# Reading a Nanobody Interface on a Carrier Domain

## The site and the starting nanobody

One glutamine stands out at this site: a polar side chain on a surface otherwise rich in methionine, leucine and valine. A binder here has to cover a greasy patch and still accommodate that polar neighbor. The target is a carrier domain-containing protein from Hyphomicrobiales. Carrier domains typically hold their cargo on a flexible arm attached to a conserved serine.

Target sequence: MQQAEVQQAGASTGAAVEAGVADVVRRIAAQHDVRTEIGPNDSLVDCGMTSMAMVDLMLAIEAAFDVTIPQRELTPTNFQSIASLSALVARL

Starting nanobody sequence: QVQLQESGGGLVQPGGSLRLSCAASGTDVSDDDLGWYRQAPGKERELVASIETDGDTNYAESVEGRFTISRDNVKNTLYLQMNSLKPEDTAMYYCRDYEHWSWGQGTQVTVSS

Predicted starting complex, target first:
């Protein structure tokens, strides 16, 4: 219980990143007529995100977090879900 | 391995024209959705134009009516014809194959009087 509360303080930092990523993902999904009810581990491709939507998402993430994603990190694996994209953002 | 090489940029006066080229290797441009993006100093990279495999095109409002995206499947090359150029069009221009998950080096377009 106390271990979870300490991790919750660290998870609040990670939760803030995930909340921000989810917000961006849902905005891009809405712009591309994709459903916005998207869970953290849902496959974005399976939700209907097209290749073009993925580029828009890439650019929106860079803008929202003021980061530049290195080319080696621009992969289908990193952009699979809100969770994977959040992990990418957190380590930039 | 897909590689895209942009060219055709340069310095041009307002009202002028340029045609950008994007030579592709490692993929057939006929098989992929393609696009042109641009990034001005201090701004985010933005979509300029896209073309789908079926030939459907989309344009940013700021360039519609002035720019034309096209492709030549024999030369395996994507084009952007830019007419009536404005200083606001000054940017580094990048082509993108939507199955290719990286950006090329780009080609600079500078419109100044």
């Amino acid at each position: 219980m106390q271990q979870a509360e300490v991790q919750q303080a660290g998870a609040s930092t990670g939760a803030a990143v995930e909340a921000g990523v989810a917000d961006v993902v849902r905005r891009i999904a809405a712009q591309h007529d994709v459903r916005t009810e998207i869970g953290p581990n849902d496959s974005l491709v399976d939700c209907g995100m097209t290749s073009m939507a993925m580029v828009d998402l890439m650019l929106a993430i860079e803008a929202a977090f003021d980061v530049t994603i290195p080319q080696r990190e621009l992969t289908p694996t990193n952009f699979q879900s809100i969770a994977s994209l959040s992990a990418l953002v957190a380590r930039l | 391995q897909v590689q895209l090489q942009e060219s055709g940029g340069g310095l041009v006066q307002p009202g002028g024209s340029l045609r950008l080229s994007c030579a592709a290797s490692g993929t057939d441009v006929s098989d992929d959705d393609l696009g042109w993006y641009r990034q001005a100093p201090g701004k985010e990279r933005e979509l300029v134009a896209s073309i789908e495999t079926d030939g459907d095109t989309n344009y940013a409002e700021s360039v519609e009516g002035r720019f034309t995206i096209s492709r030549d499947n024999v030369k395996n090359t994507l084009y952007l014809q830019m007419n009536s150029l404005k200083p606001e069009d000054t940017a580094m221009y990048y082509c993108r194959d939507y199955e290719h998950w990286s950006w090329g080096q780009g080609t600079q377009v500078t419109v100044s009087s």

Residues are numbered sequentially along each chain, so the nanobody positions do not follow an antibody numbering scheme.

The glutamine is target Gln71. Around it lie helix residues Ser51, Met52, Met54, Val55, Met58, Leu59, Ala63 and Phe79, and loop residues Leu74, Thr75 and Pro76. In the starting nanobody, CDR3 did much of the work. Its Tyr98 lay against Ser51, Met52 and Val55; its Trp101 covered Met54, Leu74, Thr75, Pro76 and Phe79; and its Ser102 met Gln71. Framework Trp103 contacted Val55 and Met58, and its backbone hydrogen-bonded to Gln71. Framework Tyr37, Glu44, Arg45 and Leu47, with Ser50 of CDR2, filled in the edge.

No structure or outcome here was measured: each verdict on binding is a computed one, taken from how a structure prediction model rated the interface.

## T53S/N58D/Y98F

This candidate combined two CDR2 mutations with one in CDR3, and it underperformed the parent sequence in silico. Thr53 and Asn58 had no steady contact with the target, whereas Tyr98 touched Ser51, Met52 and Val55. The model could not place the new side chains with confidence. Phenylalanine lacks tyrosine's hydroxyl, which may have mattered, but three mutations together cannot assign the blame.

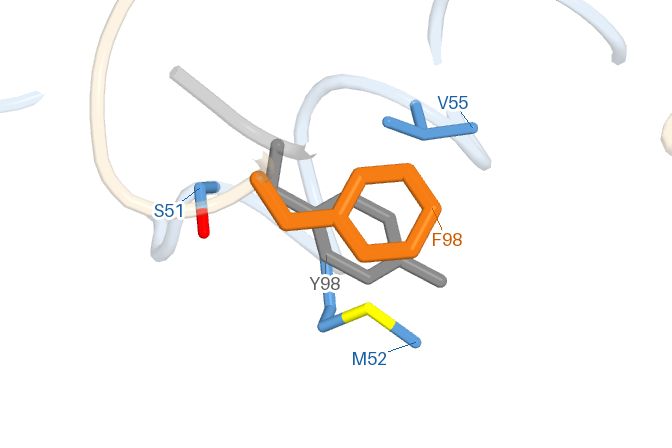
Close-up of Y98F near target residues Ser51, Met52 and Val55 (blue), with the old side chain in gray and the new one in orange. The close-ups each come from a single predicted structure, whose polar contacts are dashed; the discussion ignores those that don't recur across predictions.

## Y98F

On its own, the CDR3 mutation Y98F also underperformed the parent sequence in silico. Tyr98 had rested on Ser51, Met52 and Val55; Phe98 had no reliably predicted placement. Only a hydroxyl separates the two side chains, so its polarity was probably useful here, although the contacts do not show how.

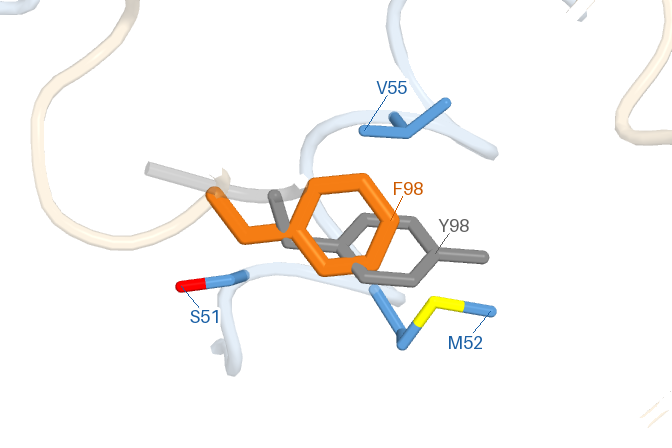
Close-up of Y98F beside target residues Ser51, Met52 and Val55.

## W101Y

Next came the CDR3 tryptophan. W101Y underperformed the parent sequence in silico. Trp101 had spread over Met54, Leu74, Thr75, Pro76 and Phe79, while the position of Tyr101 was uncertain. Tyrosine is aromatic but smaller, so it probably could not cover so wide a patch as well.

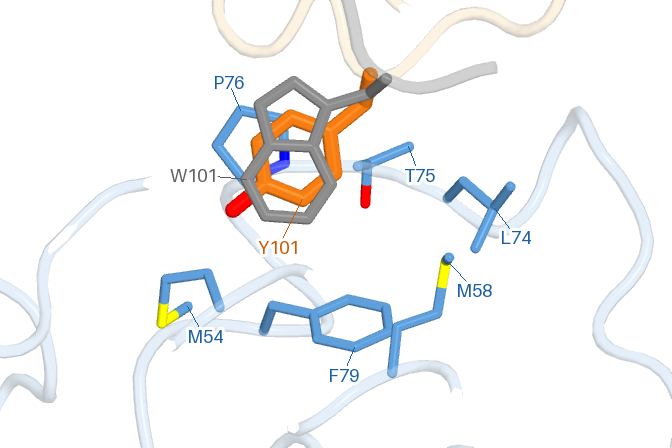
Close-up of W101Y with target residues Met54, Met58, Leu74, Thr75, Pro76 and Phe79.

## S50K/Y98N/W101F

With one mutation in CDR2 and two in CDR3, this candidate underperformed in silico. In the parent sequence, Ser50 touched Met52, Tyr98 sat on Ser51, Met52 and Val55, and Trp101 covered the Met54 to Phe79 patch. None of the replacements was placed confidently. The set put a positive charge near a methionine and reduced aromatic surface, a plausible cost, but the three effects cannot be separated.

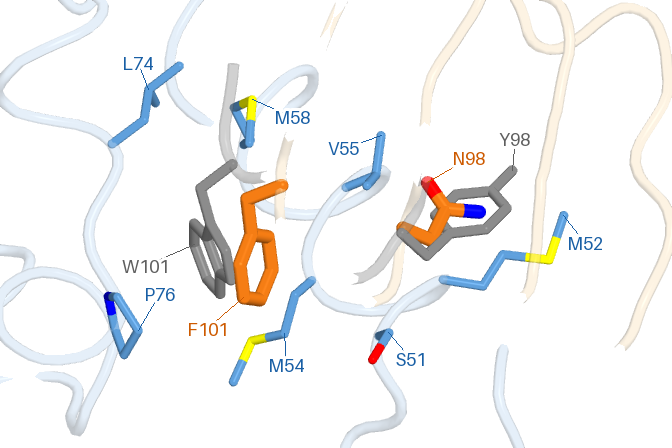
Close-up of W101F and Y98N, laid onto the earlier design's pose, with target residues Ser51, Met52, Met54, Val55, Met58, Leu74 and Pro76.

## Y98W

Here CDR3 kept an aromatic ring at position 98 but gained a larger one. Y98W underperformed the parent sequence in silico. Tyr98's contacts with Ser51, Met52 and Val55 gave way to a tryptophan whose placement the model left unsettled. The extra bulk may have fitted poorly, and tyrosine's hydroxyl was gone as well.

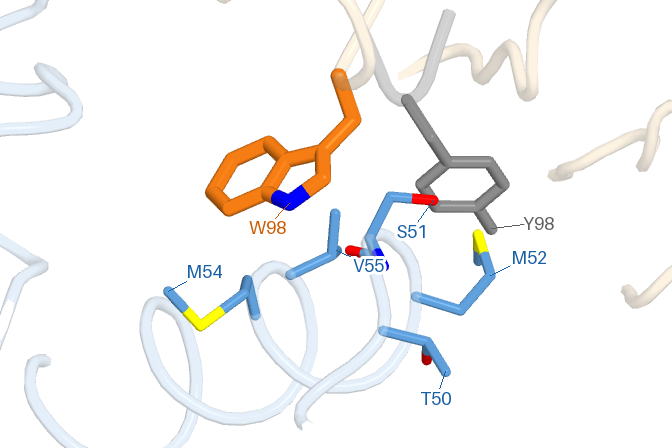
Close-up of Y98W with target residues Thr50, Ser51, Met52, Met54 and Val55.

## S102V

The CDR3 mutation S102V underperformed the parent sequence in silico. Ser102 had packed against Gln71, the polar residue we began with; Val102 had no dependable pose. Valine offers no polar group in its side chain, which probably made it a poorer neighbor for glutamine.

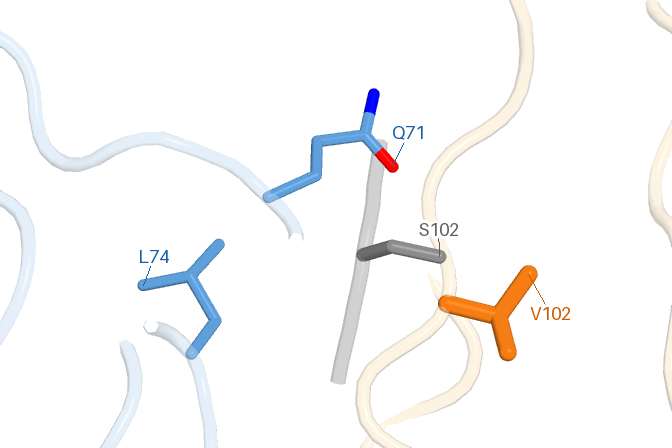
Close-up of S102V, laid onto the earlier design's pose, with target residues Gln71 and Leu74.

## V29I/H100R/S102Y

One CDR1 mutation and two in CDR3 made up this candidate, which outperformed the parent sequence in silico. All three were carried forward. Neither Ile29 nor Arg100 made a steady target contact, and nor had the residues they replaced. Tyr102 kept Ser102's contact with Gln71, and the unchanged Arg96 now packed against Val55. Tyrosine is larger than serine yet still has a hydroxyl, so it may have suited glutamine well, though the gain belongs to the set.

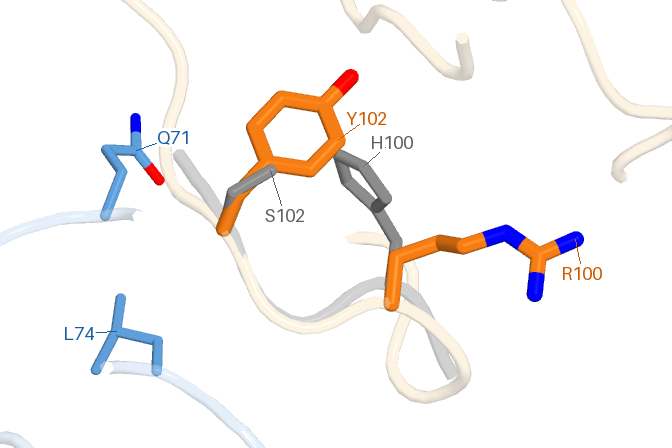
Close-up of S102Y and H100R with target residues Gln71 and Leu74.

## S50R/Y98K/Y102L

Against the new parent sequence, this CDR2 and CDR3 combination underperformed by a wide margin in silico. Ser50 had only grazed Met52, but Tyr98 held Ser51, Met52 and Val55, and Tyr102 held Gln71. The replacements had no trustworthy placement. Two added positive charges and two lost aromatic rings probably suited this surface badly, with no way to divide the damage among them.

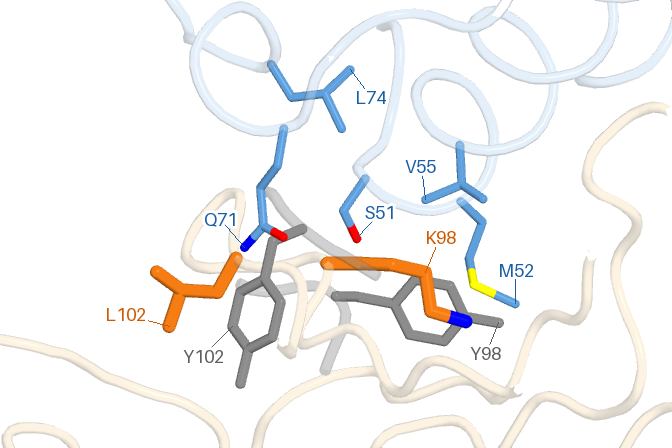
Close-up of Y98K and Y102L with target residues Ser51, Met52, Val55, Gln71 and Leu74.

## R96V/Y98V/Y102S

All three mutations fell in CDR3, and the candidate underperformed in silico. Arg96 had contacted Val55 and Met58, Tyr98 its usual trio of Ser51, Met52 and Val55, and Tyr102 Gln71. No new side chain was positioned confidently. Each was smaller than the one it replaced, so lost coverage is a reasonable suspicion, but the mutations were not tested separately here.

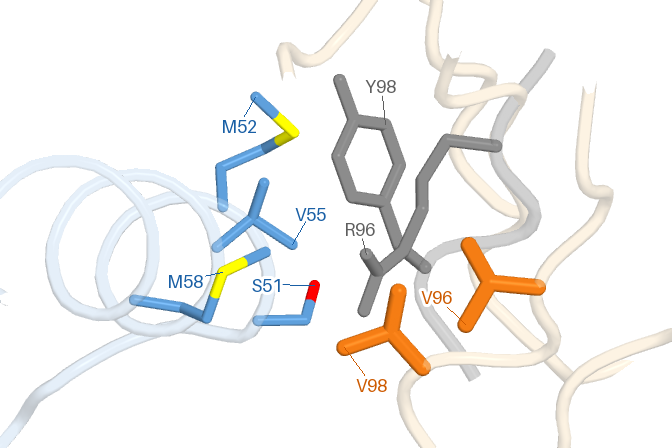
Close-up of Y98V and R96V with target residues Ser51, Met52, Val55 and Met58.

## E99S

E99S, in CDR3, underperformed the parent sequence by a large margin in silico. Glu99 had made only marginal contact with Ser51, and Ser99 could not be placed reliably. The mutation removed a negative charge and shortened the side chain, but so slight a contact does not explain so large a drop.

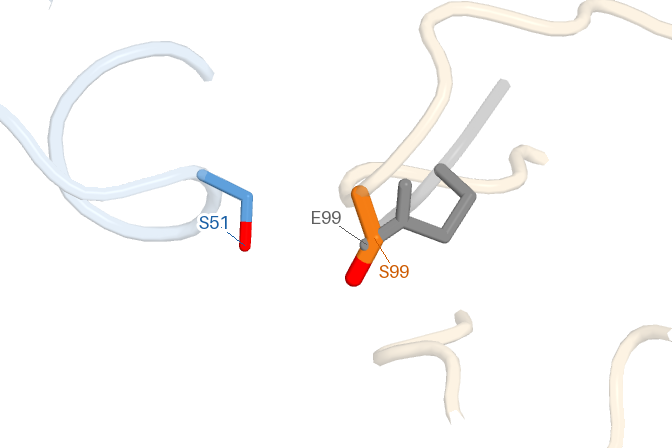
Close-up of E99S with target residue Ser51.

## W101L

Replacing the CDR3 tryptophan with leucine, W101L greatly underperformed the parent sequence in silico. By now Trp101 covered Met58 as well as Met54, Leu74, Thr75, Pro76 and Phe79. Leu101 had no confident placement. Leucine is hydrophobic but smaller and not aromatic, so greasiness alone was probably not enough.

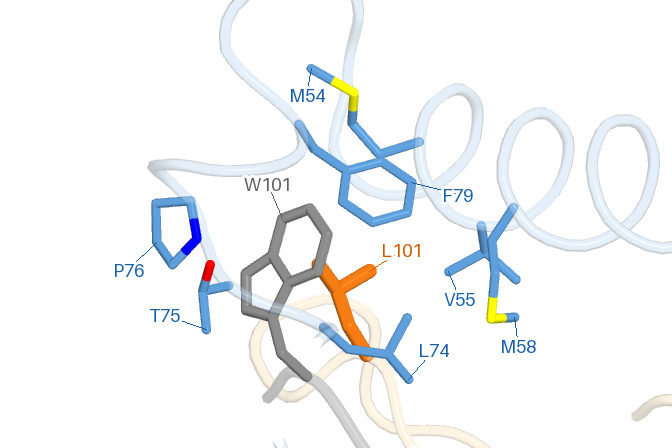
Close-up of W101L with target residues Met54, Val55, Met58, Leu74, Thr75, Pro76 and Phe79.

## Y98W in the new parent sequence

Y98W returned in the updated background and underperformed by a wide margin in silico. Tyr98 still touched Ser51, Met52 and Val55 in the parent sequence, while Trp98 again lacked a settled pose. The earlier inference still fits: a bulkier ring without the hydroxyl was probably a poor substitute.

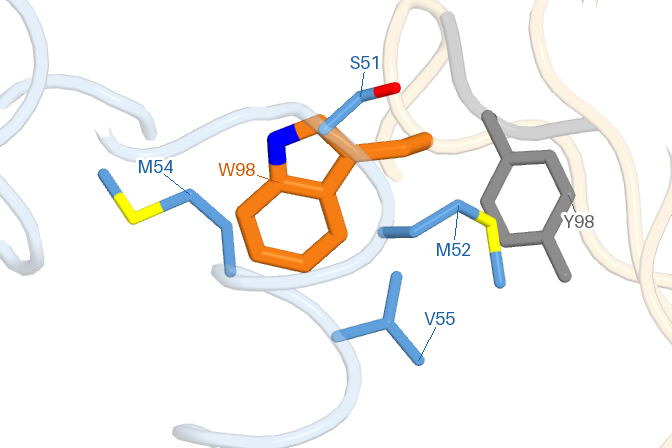
Close-up of Y98W with target residues Ser51, Met52, Met54 and Val55.

## E99T

The CDR3 mutation E99T underperformed the parent sequence in silico. Glu99's faint contact with Ser51 was replaced by a threonine of uncertain position. Like serine, threonine is shorter and uncharged, so the acid's charge or length may have helped, but the contacts do not say how.

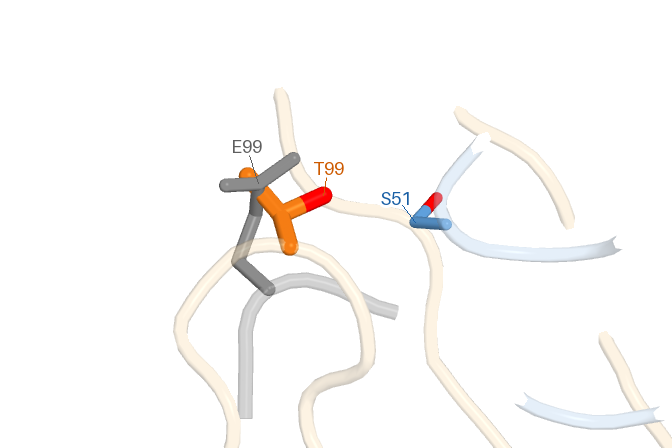
Close-up of E99T with target residue Ser51.

## R96L

R96L, in CDR3, outperformed the parent sequence in silico and was carried forward. Arg96 had packed against Val55 and Met58; Leu96 kept only Val55, while Trp101 gained a backbone hydrogen bond to Gln71. An uncharged, hydrophobic side chain probably suited Val55 better than arginine did.

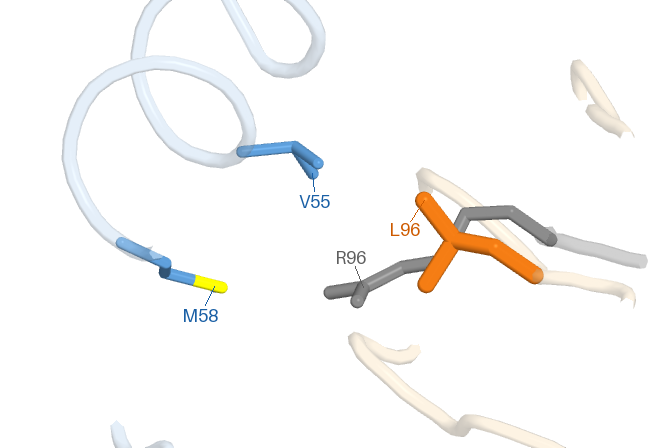
Close-up of R96L with target residues Val55 and Met58.

## Y102S

This CDR3 mutation restored the starting serine, and the candidate underperformed by a large margin in silico. Tyr102 had packed firmly on Gln71, whereas Ser102 just brushed it. With nothing else changed, the result supports tyrosine's larger surface at this position.

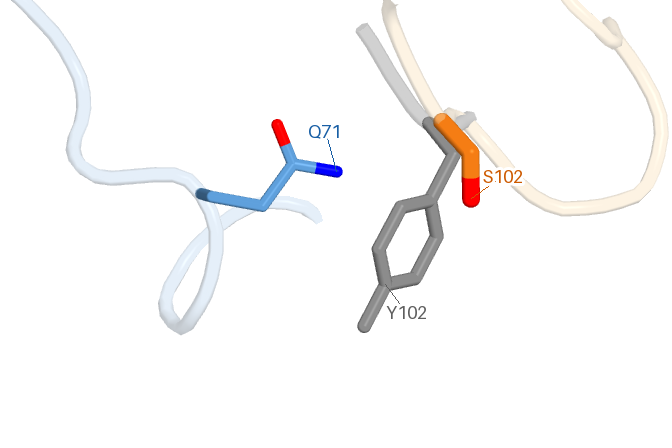
Close-up of Y102S with target residue Gln71.

## Y98F in the new parent sequence

Y98F, tried again in CDR3, fell far short of the parent sequence in silico. The tyrosine's contacts with Ser51, Met52 and Val55 were replaced by a phenylalanine without a confident pose. Once more the hydroxyl was the only group removed, so it probably contributed.

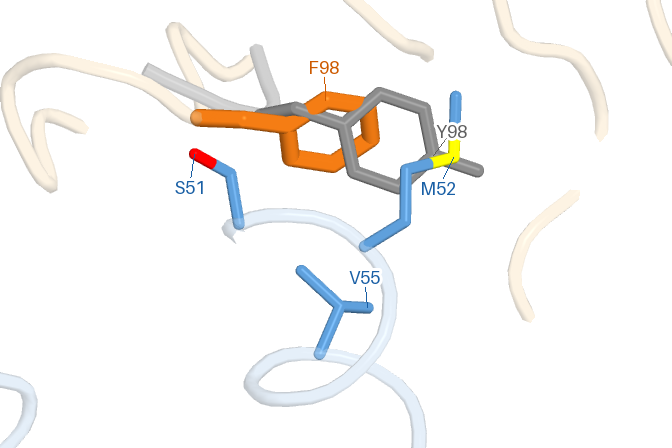
Close-up of Y98F with target residues Ser51, Met52 and Val55.

## W101A

W101A cut the CDR3 tryptophan down to a methyl group and underperformed the parent sequence by a wide margin in silico. Trp101 had covered Met54, Met58, Leu74, Thr75, Pro76 and Phe79, with its backbone hydrogen-bonded to Gln71. Ala101 kept only a glancing contact with Leu74. The lost surface probably accounts for much of the fall.

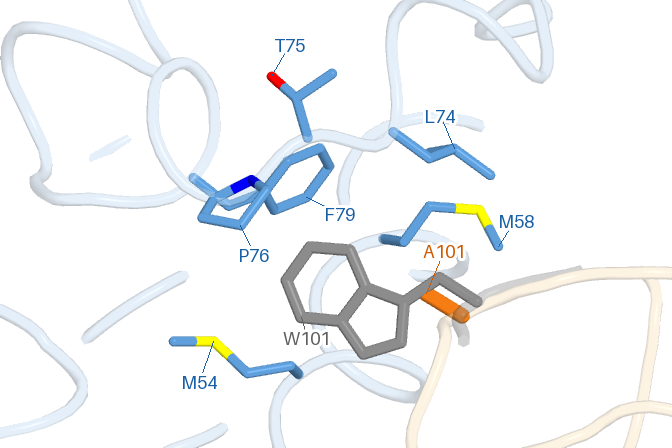
Close-up of W101A with target residues Met54, Met58, Leu74, Thr75, Pro76 and Phe79.

## L96Y

L96Y, in CDR3, outperformed the parent sequence by a large margin in silico and was carried forward. Tyr96 packed against Val55, as Leu96 had, while Trp101's backbone hydrogen bond to Gln71 disappeared. Tyrosine's larger aromatic surface may have helped, but the contacts alone do not account for the size of the gain.

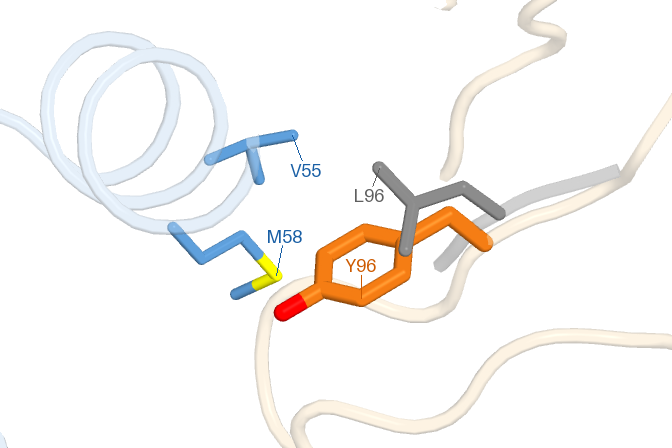
Close-up of L96Y with target residues Val55 and Met58.

## The best candidate

This last parent sequence was the best overall. It carried V29I, R96Y, H100R and S102Y relative to the start, and far outperformed the starting nanobody in silico.

Final nanobody sequence: QVQLQESGGGLVQPGGSLRLSCAASGTDISDDDLGWYRQAPGKERELVASIETDGDTNYAESVEGRFTISRDNVKNTLYLQMNSLKPEDTAMYYCYDYERWYWGQGTQVTVSS

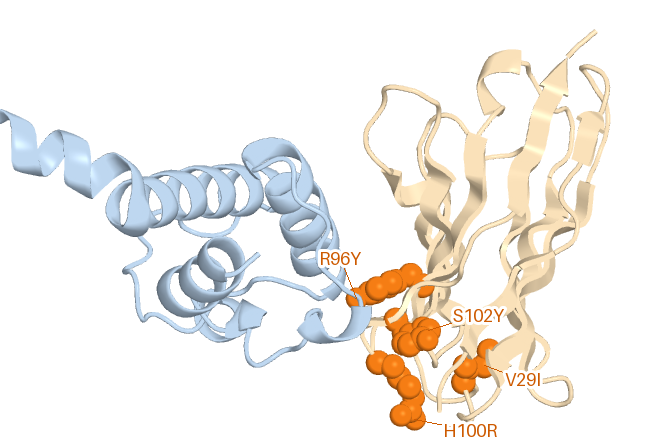
The whole final complex, with the target in pale blue, the binder in pale orange, and the side chains that differ from the start as orange spheres.

## What this target wants from a binder

The predictions favor a CDR3 rich in aromatic side chains, each matched to its own patch. At binder position 101, they favor tryptophan, broad enough for Met54, Met58, Leu74, Thr75, Pro76 and Phe79; tyrosine, leucine and alanine each fell short alone, and phenylalanine did so in a combination.

Position 98 called for tyrosine itself beside Ser51, Met52 and Val55. Phenylalanine and tryptophan failed to match it in two backgrounds, so an aromatic ring alone was not enough. Asparagine, lysine and valine appeared only in losing combinations.

Facing Gln71, position 102 favored a side chain both large and polar. Tyrosine beat serine in a direct swap, and valine was worse than serine. Beside Val55, position 96 favored tyrosine over leucine, and leucine over arginine.

The predictions also favor keeping Glu99, for reasons the contacts leave open, and advise caution about positive charge at position 50, where lysine and arginine were tried only alongside other mutations. The contributions of V29I and H100R remain unresolved. Framework Tyr37, Glu44, Arg45, Leu47 and Trp103 supported the final interface but were never varied, so keeping them is the cautious choice rather than a tested one.